The target is an acetyltransferase from Cyanophyceae.

Target sequence: MMTSEIIQLEKSQIDKASQILATAFNQDPFFQHVLPQEGKDKLLYGLWKNILRYCQPHHSTYTTPELKGIAVWIPPADYPINPLRFLLAGFYKLPFQIGLKRMRNFSVFRLLEKYHKQDMSVPHWYLLGLGVSPDYQGQGIGGSLIQPILKQADEQGLPCYLETDTHGAVRFYQRHGFEILRVGEEPVQFWTMKREPRISNNPGT

Starting nanobody (VHH), numbered sequentially along the chain: EVQLVESGGGVVQPGGSLRLSCVASRITFSDYSFAWYRQTPGNQRDWLATIQRTGGGLYADSVKGRFTVSRDNAKNTVYLQMNSLRPEDTALYYCRDLLYSYWGQGTLVTVSS

Predicted structure:
């Protein structure tokens, strides 16, 4: 099988990548719950742009040459997320964009961080987001996008961690060696998952 | 549509042991992870342990070292071995499938002298 070519996202590609991610997450249960229906697409674009700007200096965001999908990682050295850098990436605007009442819906990030800290006491790779353009879904692109870091994590002997909020995503991650740790309920159901490093199958170093 | 049936609850003295069982049906059991929870009156269900598809276990600090989760894929059964039981372990114990979040009906454990 020929694997898709996977490259690092360049700073100049952030706007296009943000649009791909906004489209990929349009039907995501969390964003459907917490964002207003009016203007949701613009808000999703802005949220992913802020995330990609925050993560750009880590050099751990992957895509295909055609921008069919995006995988956004936080390396072990860059976890936990720096609150000041996070705000300065553009998140200081969010209360003004959605209102203070809707900001309460983002309290789930406190629970996510609690589980993350409790369950991951060692250095690890954190998959912050994975989105594939709807036009290219079902072609194995999501699996190809995460392989560069899964291979590096195995070579380093490090686990990987993520949160997700759809059954399909849980099954996808299980096929890639992630196992469920916990299930949370608020504001929507979500799963936390961990992948242990694999030593056996020579990754071709 | 997953069906989970817990059993093995009962009355036990402090320091005693008990093994709970959870039989799962209407699924391909080996594809699922499960967890054990417990609930006291007026409180939310507390997570105790996860048994992963691969047989790996994760435990809450309150039960680590005393409780062991395991699975027997041939019997479609998840177990919770509870040792060194304390009165504060008295609760209704549930198993839960972690993919679709079906719950069993629970089995009561009472630890008292």

All structures and binding effects described here are computed, and none has been measured.

The first candidate makes the changes R96P and Y100H in CDR3, and is a much poorer predicted binder than the starting design, our initial reference. In that design, R96 lies against target V183 and forms a salt bridge with E185, while Y100 touches target H167 and hydrogen-bonds to R171. The candidate has no reliable modelled position on the target. Proline gives up the charge and constrains the backbone, but either change could be responsible.

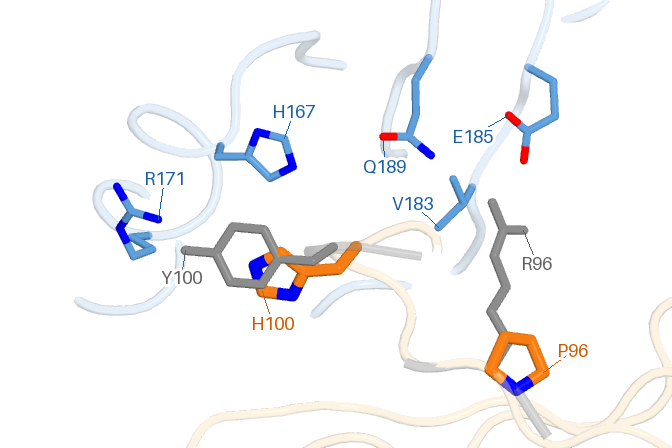
R96P and Y100H overlaid on the earlier pose near target H167, R171, V183 and E185, with old side chains gray, new ones orange and target residues blue. Only one of the repeated predictions is pictured each time, with dashes for its possible hydrogen bonds; the text follows the consensus of the predictions, so the two can differ.

Pairing L58V in CDR2 with R96G also gives a far poorer predicted binder. Valine has less reach than the leucine that rests on target L181, and glycine cannot pair with target E185. The binding mode is again uncertain. Both candidates so far remove R96, which suggests it matters, though neither isolates it.

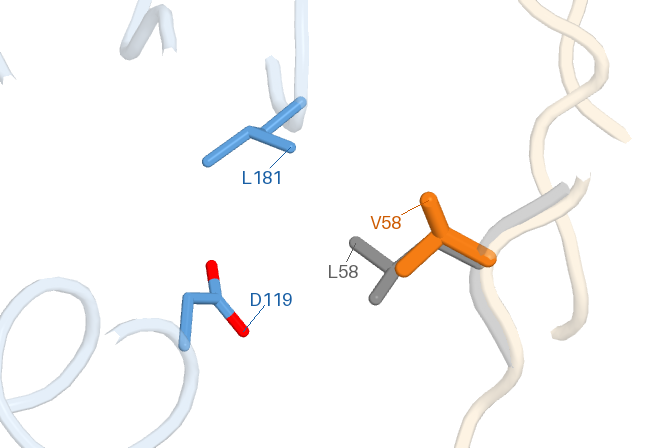
L58V overlaid on the earlier pose, beside target D119 and L181.

With R53H in CDR2 and L99V in CDR3, the nanobody is a much poorer predicted binder. R53 touches target Q174 and forms a salt bridge with E179, which the shorter, mostly neutral histidine is unlikely to reproduce. L99 contacts target V170 and R171, and its backbone hydrogen-bonds to H167. No dependable complex emerges to separate the two effects.

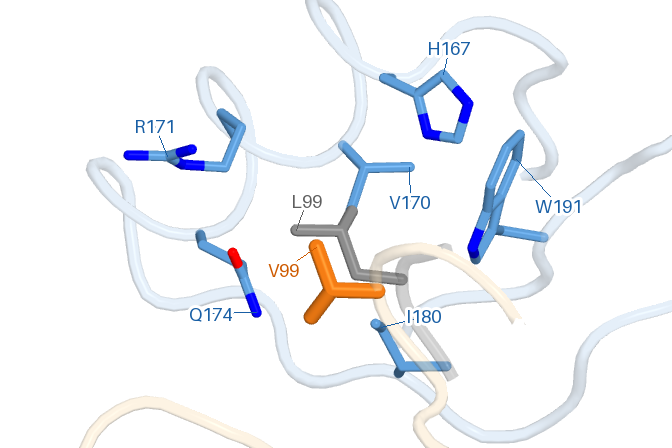
L99V among target H167, V170, R171 and I180.

D31L in CDR1 plus Q52F in CDR2 makes a far poorer predicted binder. D31 only grazes target Q174, whereas Q52 sits against target E179 and hydrogen-bonds to the I180 backbone. Placement becomes uncertain, possibly because a bulky ring fits badly along this target strand.

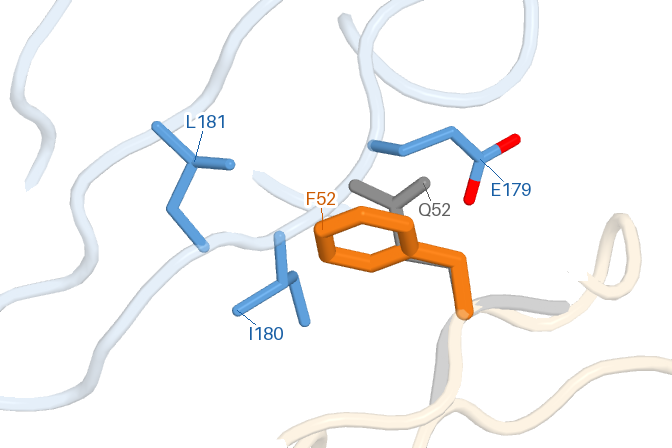
Q52F overlaid on the earlier pose, by target E179, I180 and L181.

The same positions, changed by D31Y and Q52K, again yield a much poorer predicted binder. Lysine might seem a natural partner for target E179, yet no trustworthy arrangement results. A nearby opposite charge is evidently not enough, although the tyrosine could be the problem.

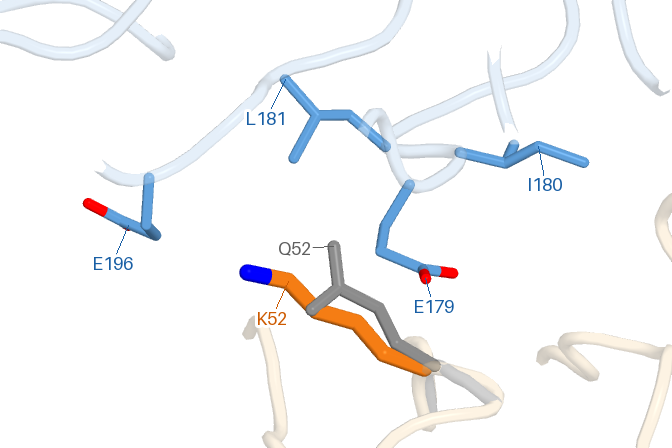
Q52K overlaid on the earlier pose, near target E179, I180 and E196.

R53N alone is a far poorer predicted binder. The salt bridge to target E179 disappears, and the asparagine finds no lasting contact in its place. The binder's Q52 also loses its hydrogen bond to the target I180 backbone, so the disturbance extends along the loop.

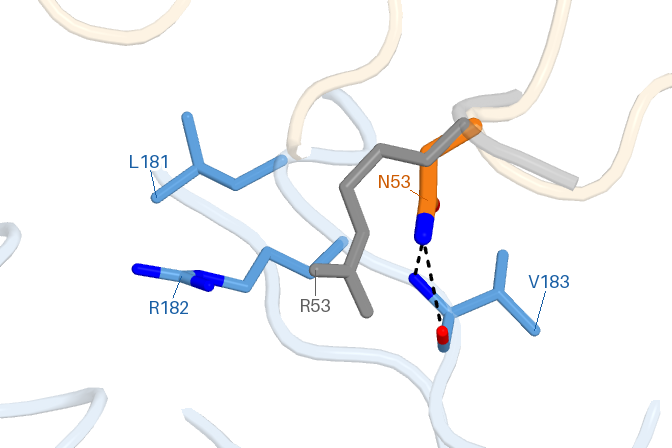
R53N with the old binder overlaid on the new pose, showing target L181, R182 and V183.

Q52P, also alone, produces a much poorer predicted binder. Proline still touches target E179 but cannot donate the hydrogen bond to the I180 backbone. Losing that bond with nothing to compensate may be the cost.

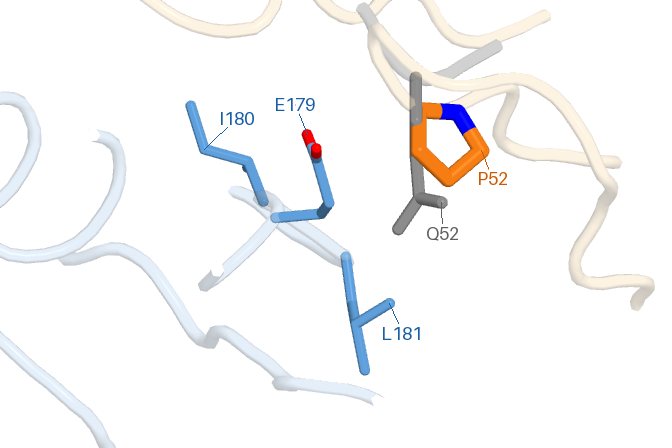
Q52P alongside target E179, I180 and L181.

Combining R53N with T54S gives a better predicted binder, and this becomes the reference. Where R53 had a salt bridge, N53 touches target E179 and hydrogen-bonds to it through the backbone. T54 merely leaned on that glutamate, but S54 makes both backbone and side-chain hydrogen bonds to it. Binder Q52 loses its bond to the target I180 backbone, while binder S33 gains one and nestles against I180, and binder T50 settles against target L181.

Since R53N alone fared badly, T54S makes the difference in this pairing. Dropping threonine's methyl group may let the loop seat differently, though T54S is never tried by itself.

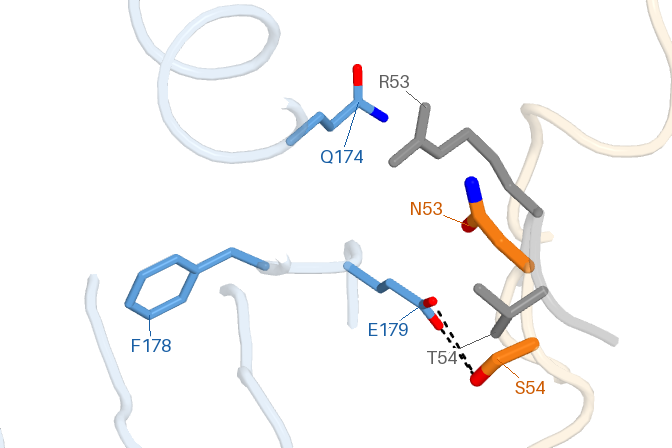
R53N and T54S near target Q174, F178 and E179.

Next come S33K in CDR1 and L98F in CDR3, for a far poorer predicted binder. S33 and L98 both contact target I180, and L98 also touches V183 and makes a backbone hydrogen bond to W191. Enlarging both side chains may crowd this patch, but the modelled complex is too uncertain to tell.

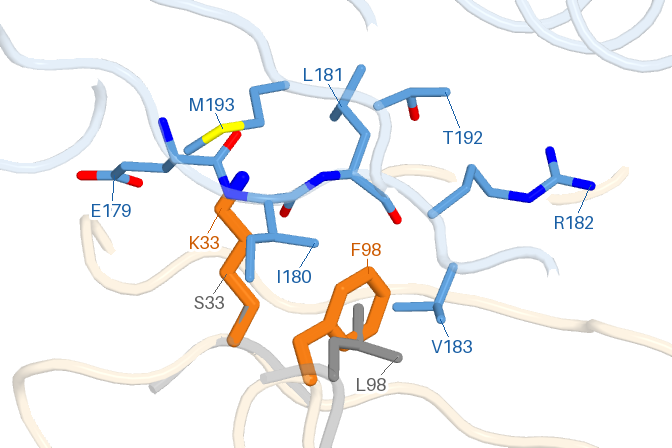
S33K and L98F overlaid on the earlier pose, around target residues E179 to V183.

The subtler L98M is also a much poorer predicted binder. Methionine keeps the leucine's contacts and even reaches target R182. Elsewhere, however, binder S33 lets go of target I180, and binder Q52 loses the hydrogen bond it makes to the E179 backbone in the reference. Leucine's shape may be what allows these neighbours to sit properly.

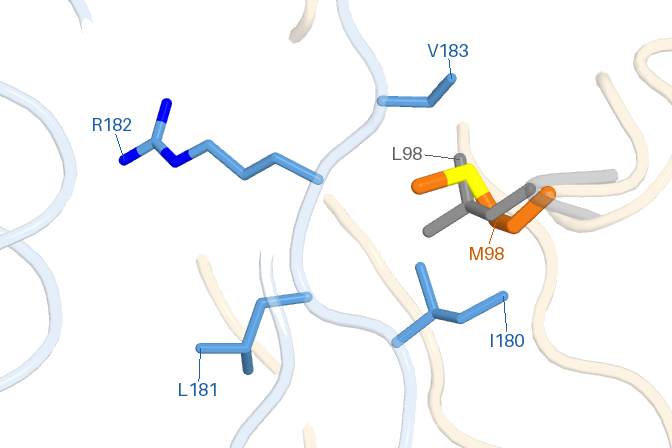
L98M against target I180, L181, R182 and V183.

S33T with N53D makes a poorer predicted binder. T33 stays against target I180 but lacks serine's hydrogen bond, and D53 loses the backbone bond to target E179 while placing a negative charge beside it. Binder Q52 shifts its hydrogen bond from the target's E179 backbone to that of I180, and leaves L181. Charge repulsion is a plausible cause, though it is not isolated.

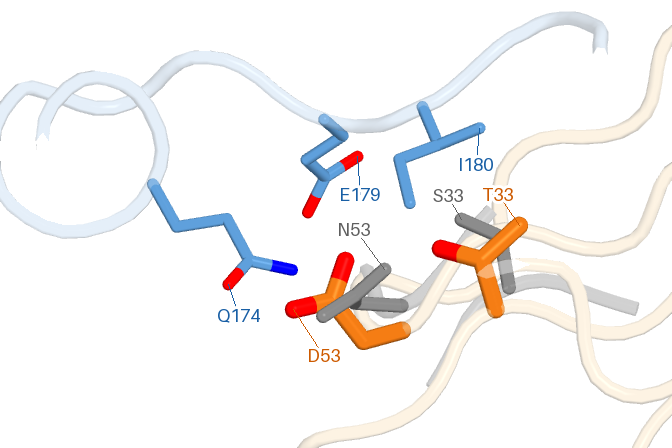
S33T and N53D near target Q174, E179 and I180.

The single change Y100E gives a better predicted binder and is carried forward. In the outgoing reference, Y100 only rests against target H167. Glutamate instead forms a salt bridge with target R171, suggesting that this helix rewards a complementary charge more than an aromatic contact.

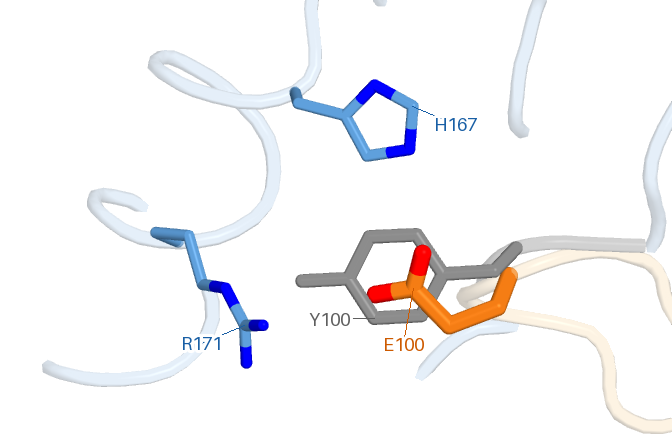
Y100E beside target H167 and R171.

Adding S33T and Q52P results in a better predicted binder, which becomes the reference. This time T33 preserves both the contact with target I180 and the hydrogen bond to its backbone. P52 still touches target E179, but gives up glutamine's bond to that backbone and its contact with L181. Binder D31 gains a backbone hydrogen bond to target Q174 and binder L98 reaches R182, while binder N53 lies less closely against E179.

Both changes appeared earlier in losing candidates, so context matters. Perhaps proline is affordable now that position 33 holds the target I180 backbone, but neither change can be credited alone.

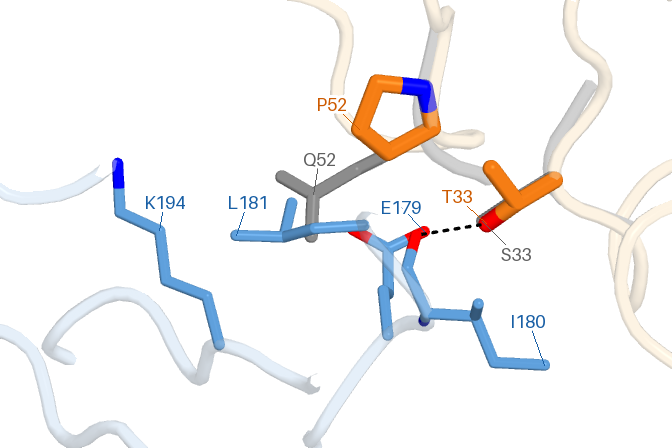
S33T and Q52P by target E179, I180, L181 and K194.

The candidate carrying L98F and L99N is a far poorer predicted binder. Both leucines contact target I180 in the reference, and their backbones hydrogen-bond to target W191 and H167, respectively. A larger ring and a polar amide probably suit this nonpolar patch badly, and no convincing placement is found.

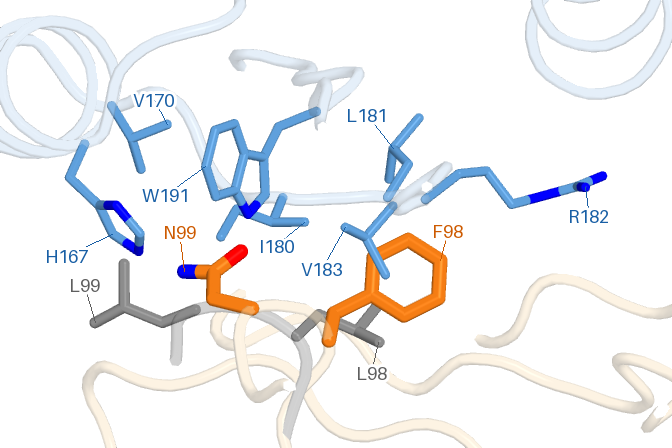
L98F and L99N overlaid on the earlier pose, near target H167, V170, I180 and W191.

L58Y together with L98V is a much poorer predicted binder. Y58 keeps target L181 and trades the D119 contact for a hydrogen bond to E179. V98 retains target I180 and W191 but touches V183 instead of R182. Although binder L99 now reaches W191, CDR1 loses its hold: D31 releases target Q174 and T33 releases I180. As with L98M, those more distant losses may outweigh the local gains.

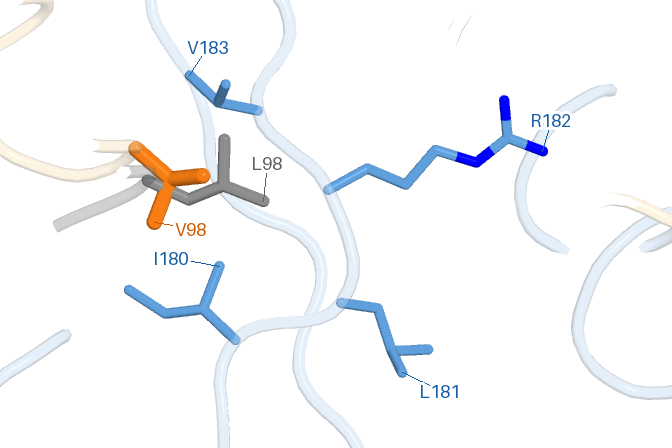
L98V against target I180, L181, R182 and V183.

A far poorer predicted binder also comes from P52G and L58D. Glycine scarcely reaches target E179, where proline made contact. D58 keeps target L181 and gains a salt bridge with K194, but leaves D119. The hydrogen bonds from binder D31 and T33 vanish, as does binder L98's contact with target R182. A more flexible CDR2 could contribute, and the new salt bridge does not compensate.

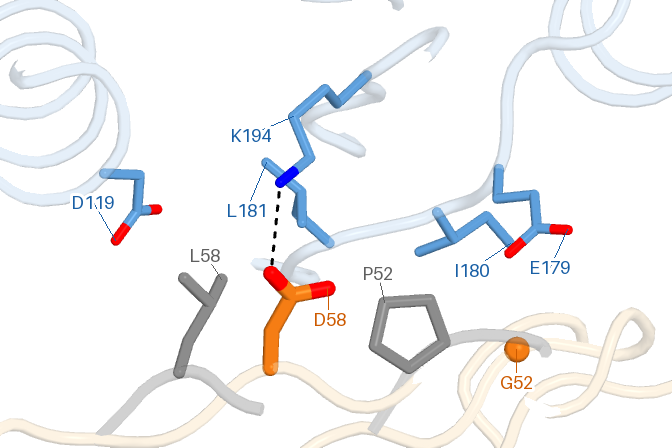
P52G and L58D near target D119, E179, L181 and K194.

S54P and L98R make the nanobody a much poorer predicted binder. Proline has neither the hydroxyl nor the backbone NH that serine offers target E179, and arginine puts a positive charge where leucine touches target I180 and R182. Either could explain why no reliable complex appears.

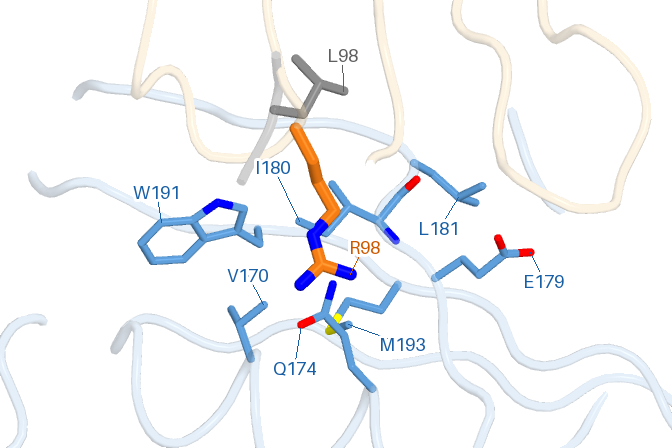
L98R overlaid on the earlier pose, among target V170, I180, L181 and W191.

With D31E and T50K, the candidate is a far poorer predicted binder, and the reference stands. D31 bonds to target Q174 through its backbone, which glutamate could in principle also do. T50, in CDR2, touches target L181 and hydrogen-bonds to its backbone, a close fit that a long lysine might disrupt. The binding mode is too uncertain to confirm this.

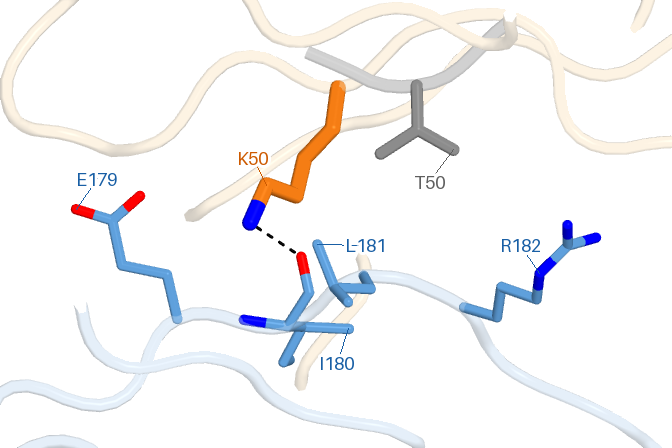
T50K beside target E179, I180, L181 and R182.

The best design overall carries S33T, Q52P, R53N, T54S and Y100E. It is a far better predicted binder than the start, with a confidently modelled interface.

Final sequence: EVQLVESGGGVVQPGGSLRLSCVASRITFSDYTFAWYRQTPGNQRDWLATIPNSGGGLYADSVKGRFTVSRDNAKNTVYLQMNSLRPEDTALYYCRDLLESYWGQGTLVTVSS

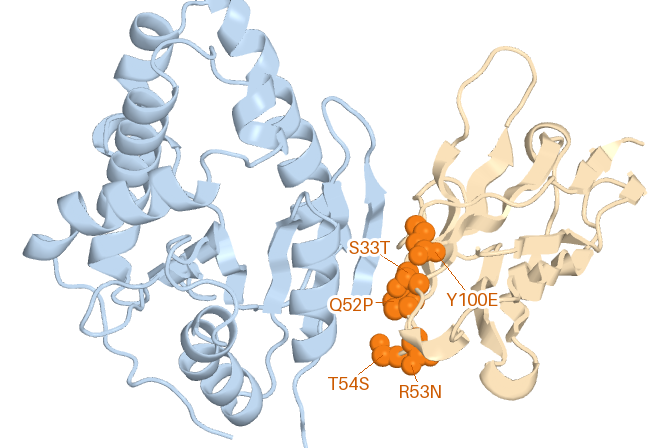
The whole final complex, with the target pale blue, the binder pale orange and side chains that differ from the start as orange spheres.

For this target, the predictions favor a close fit along its strand from E179 to V183. Small hydroxyl side chains suit that job: binder T33 and T50 hydrogen-bond to the target's I180 and L181 backbone, and S54 bonds to E179, supported by a neutral N53. P52 is favored only in the later context, alongside T33. Binder L98 and L99 cover target I180, with L58 against L181 and framework W47 against R182.

Around that core, the predictions favor complementary charges, with binder R96 facing target E185 and E100 facing R171. Hydrogen bonds from binder D31 to target Q174 and from S101 to Q189 complete the edges.

The predictions argue against replacing L98, where even methionine fares badly. More tentatively, because these changes came in pairs, avoid removing R96, L58 or L99, placing bulky side chains at 33, 50 or 52, or putting an acid at 53. Above all, be wary of a new contact that costs CDR1 its hold on the target.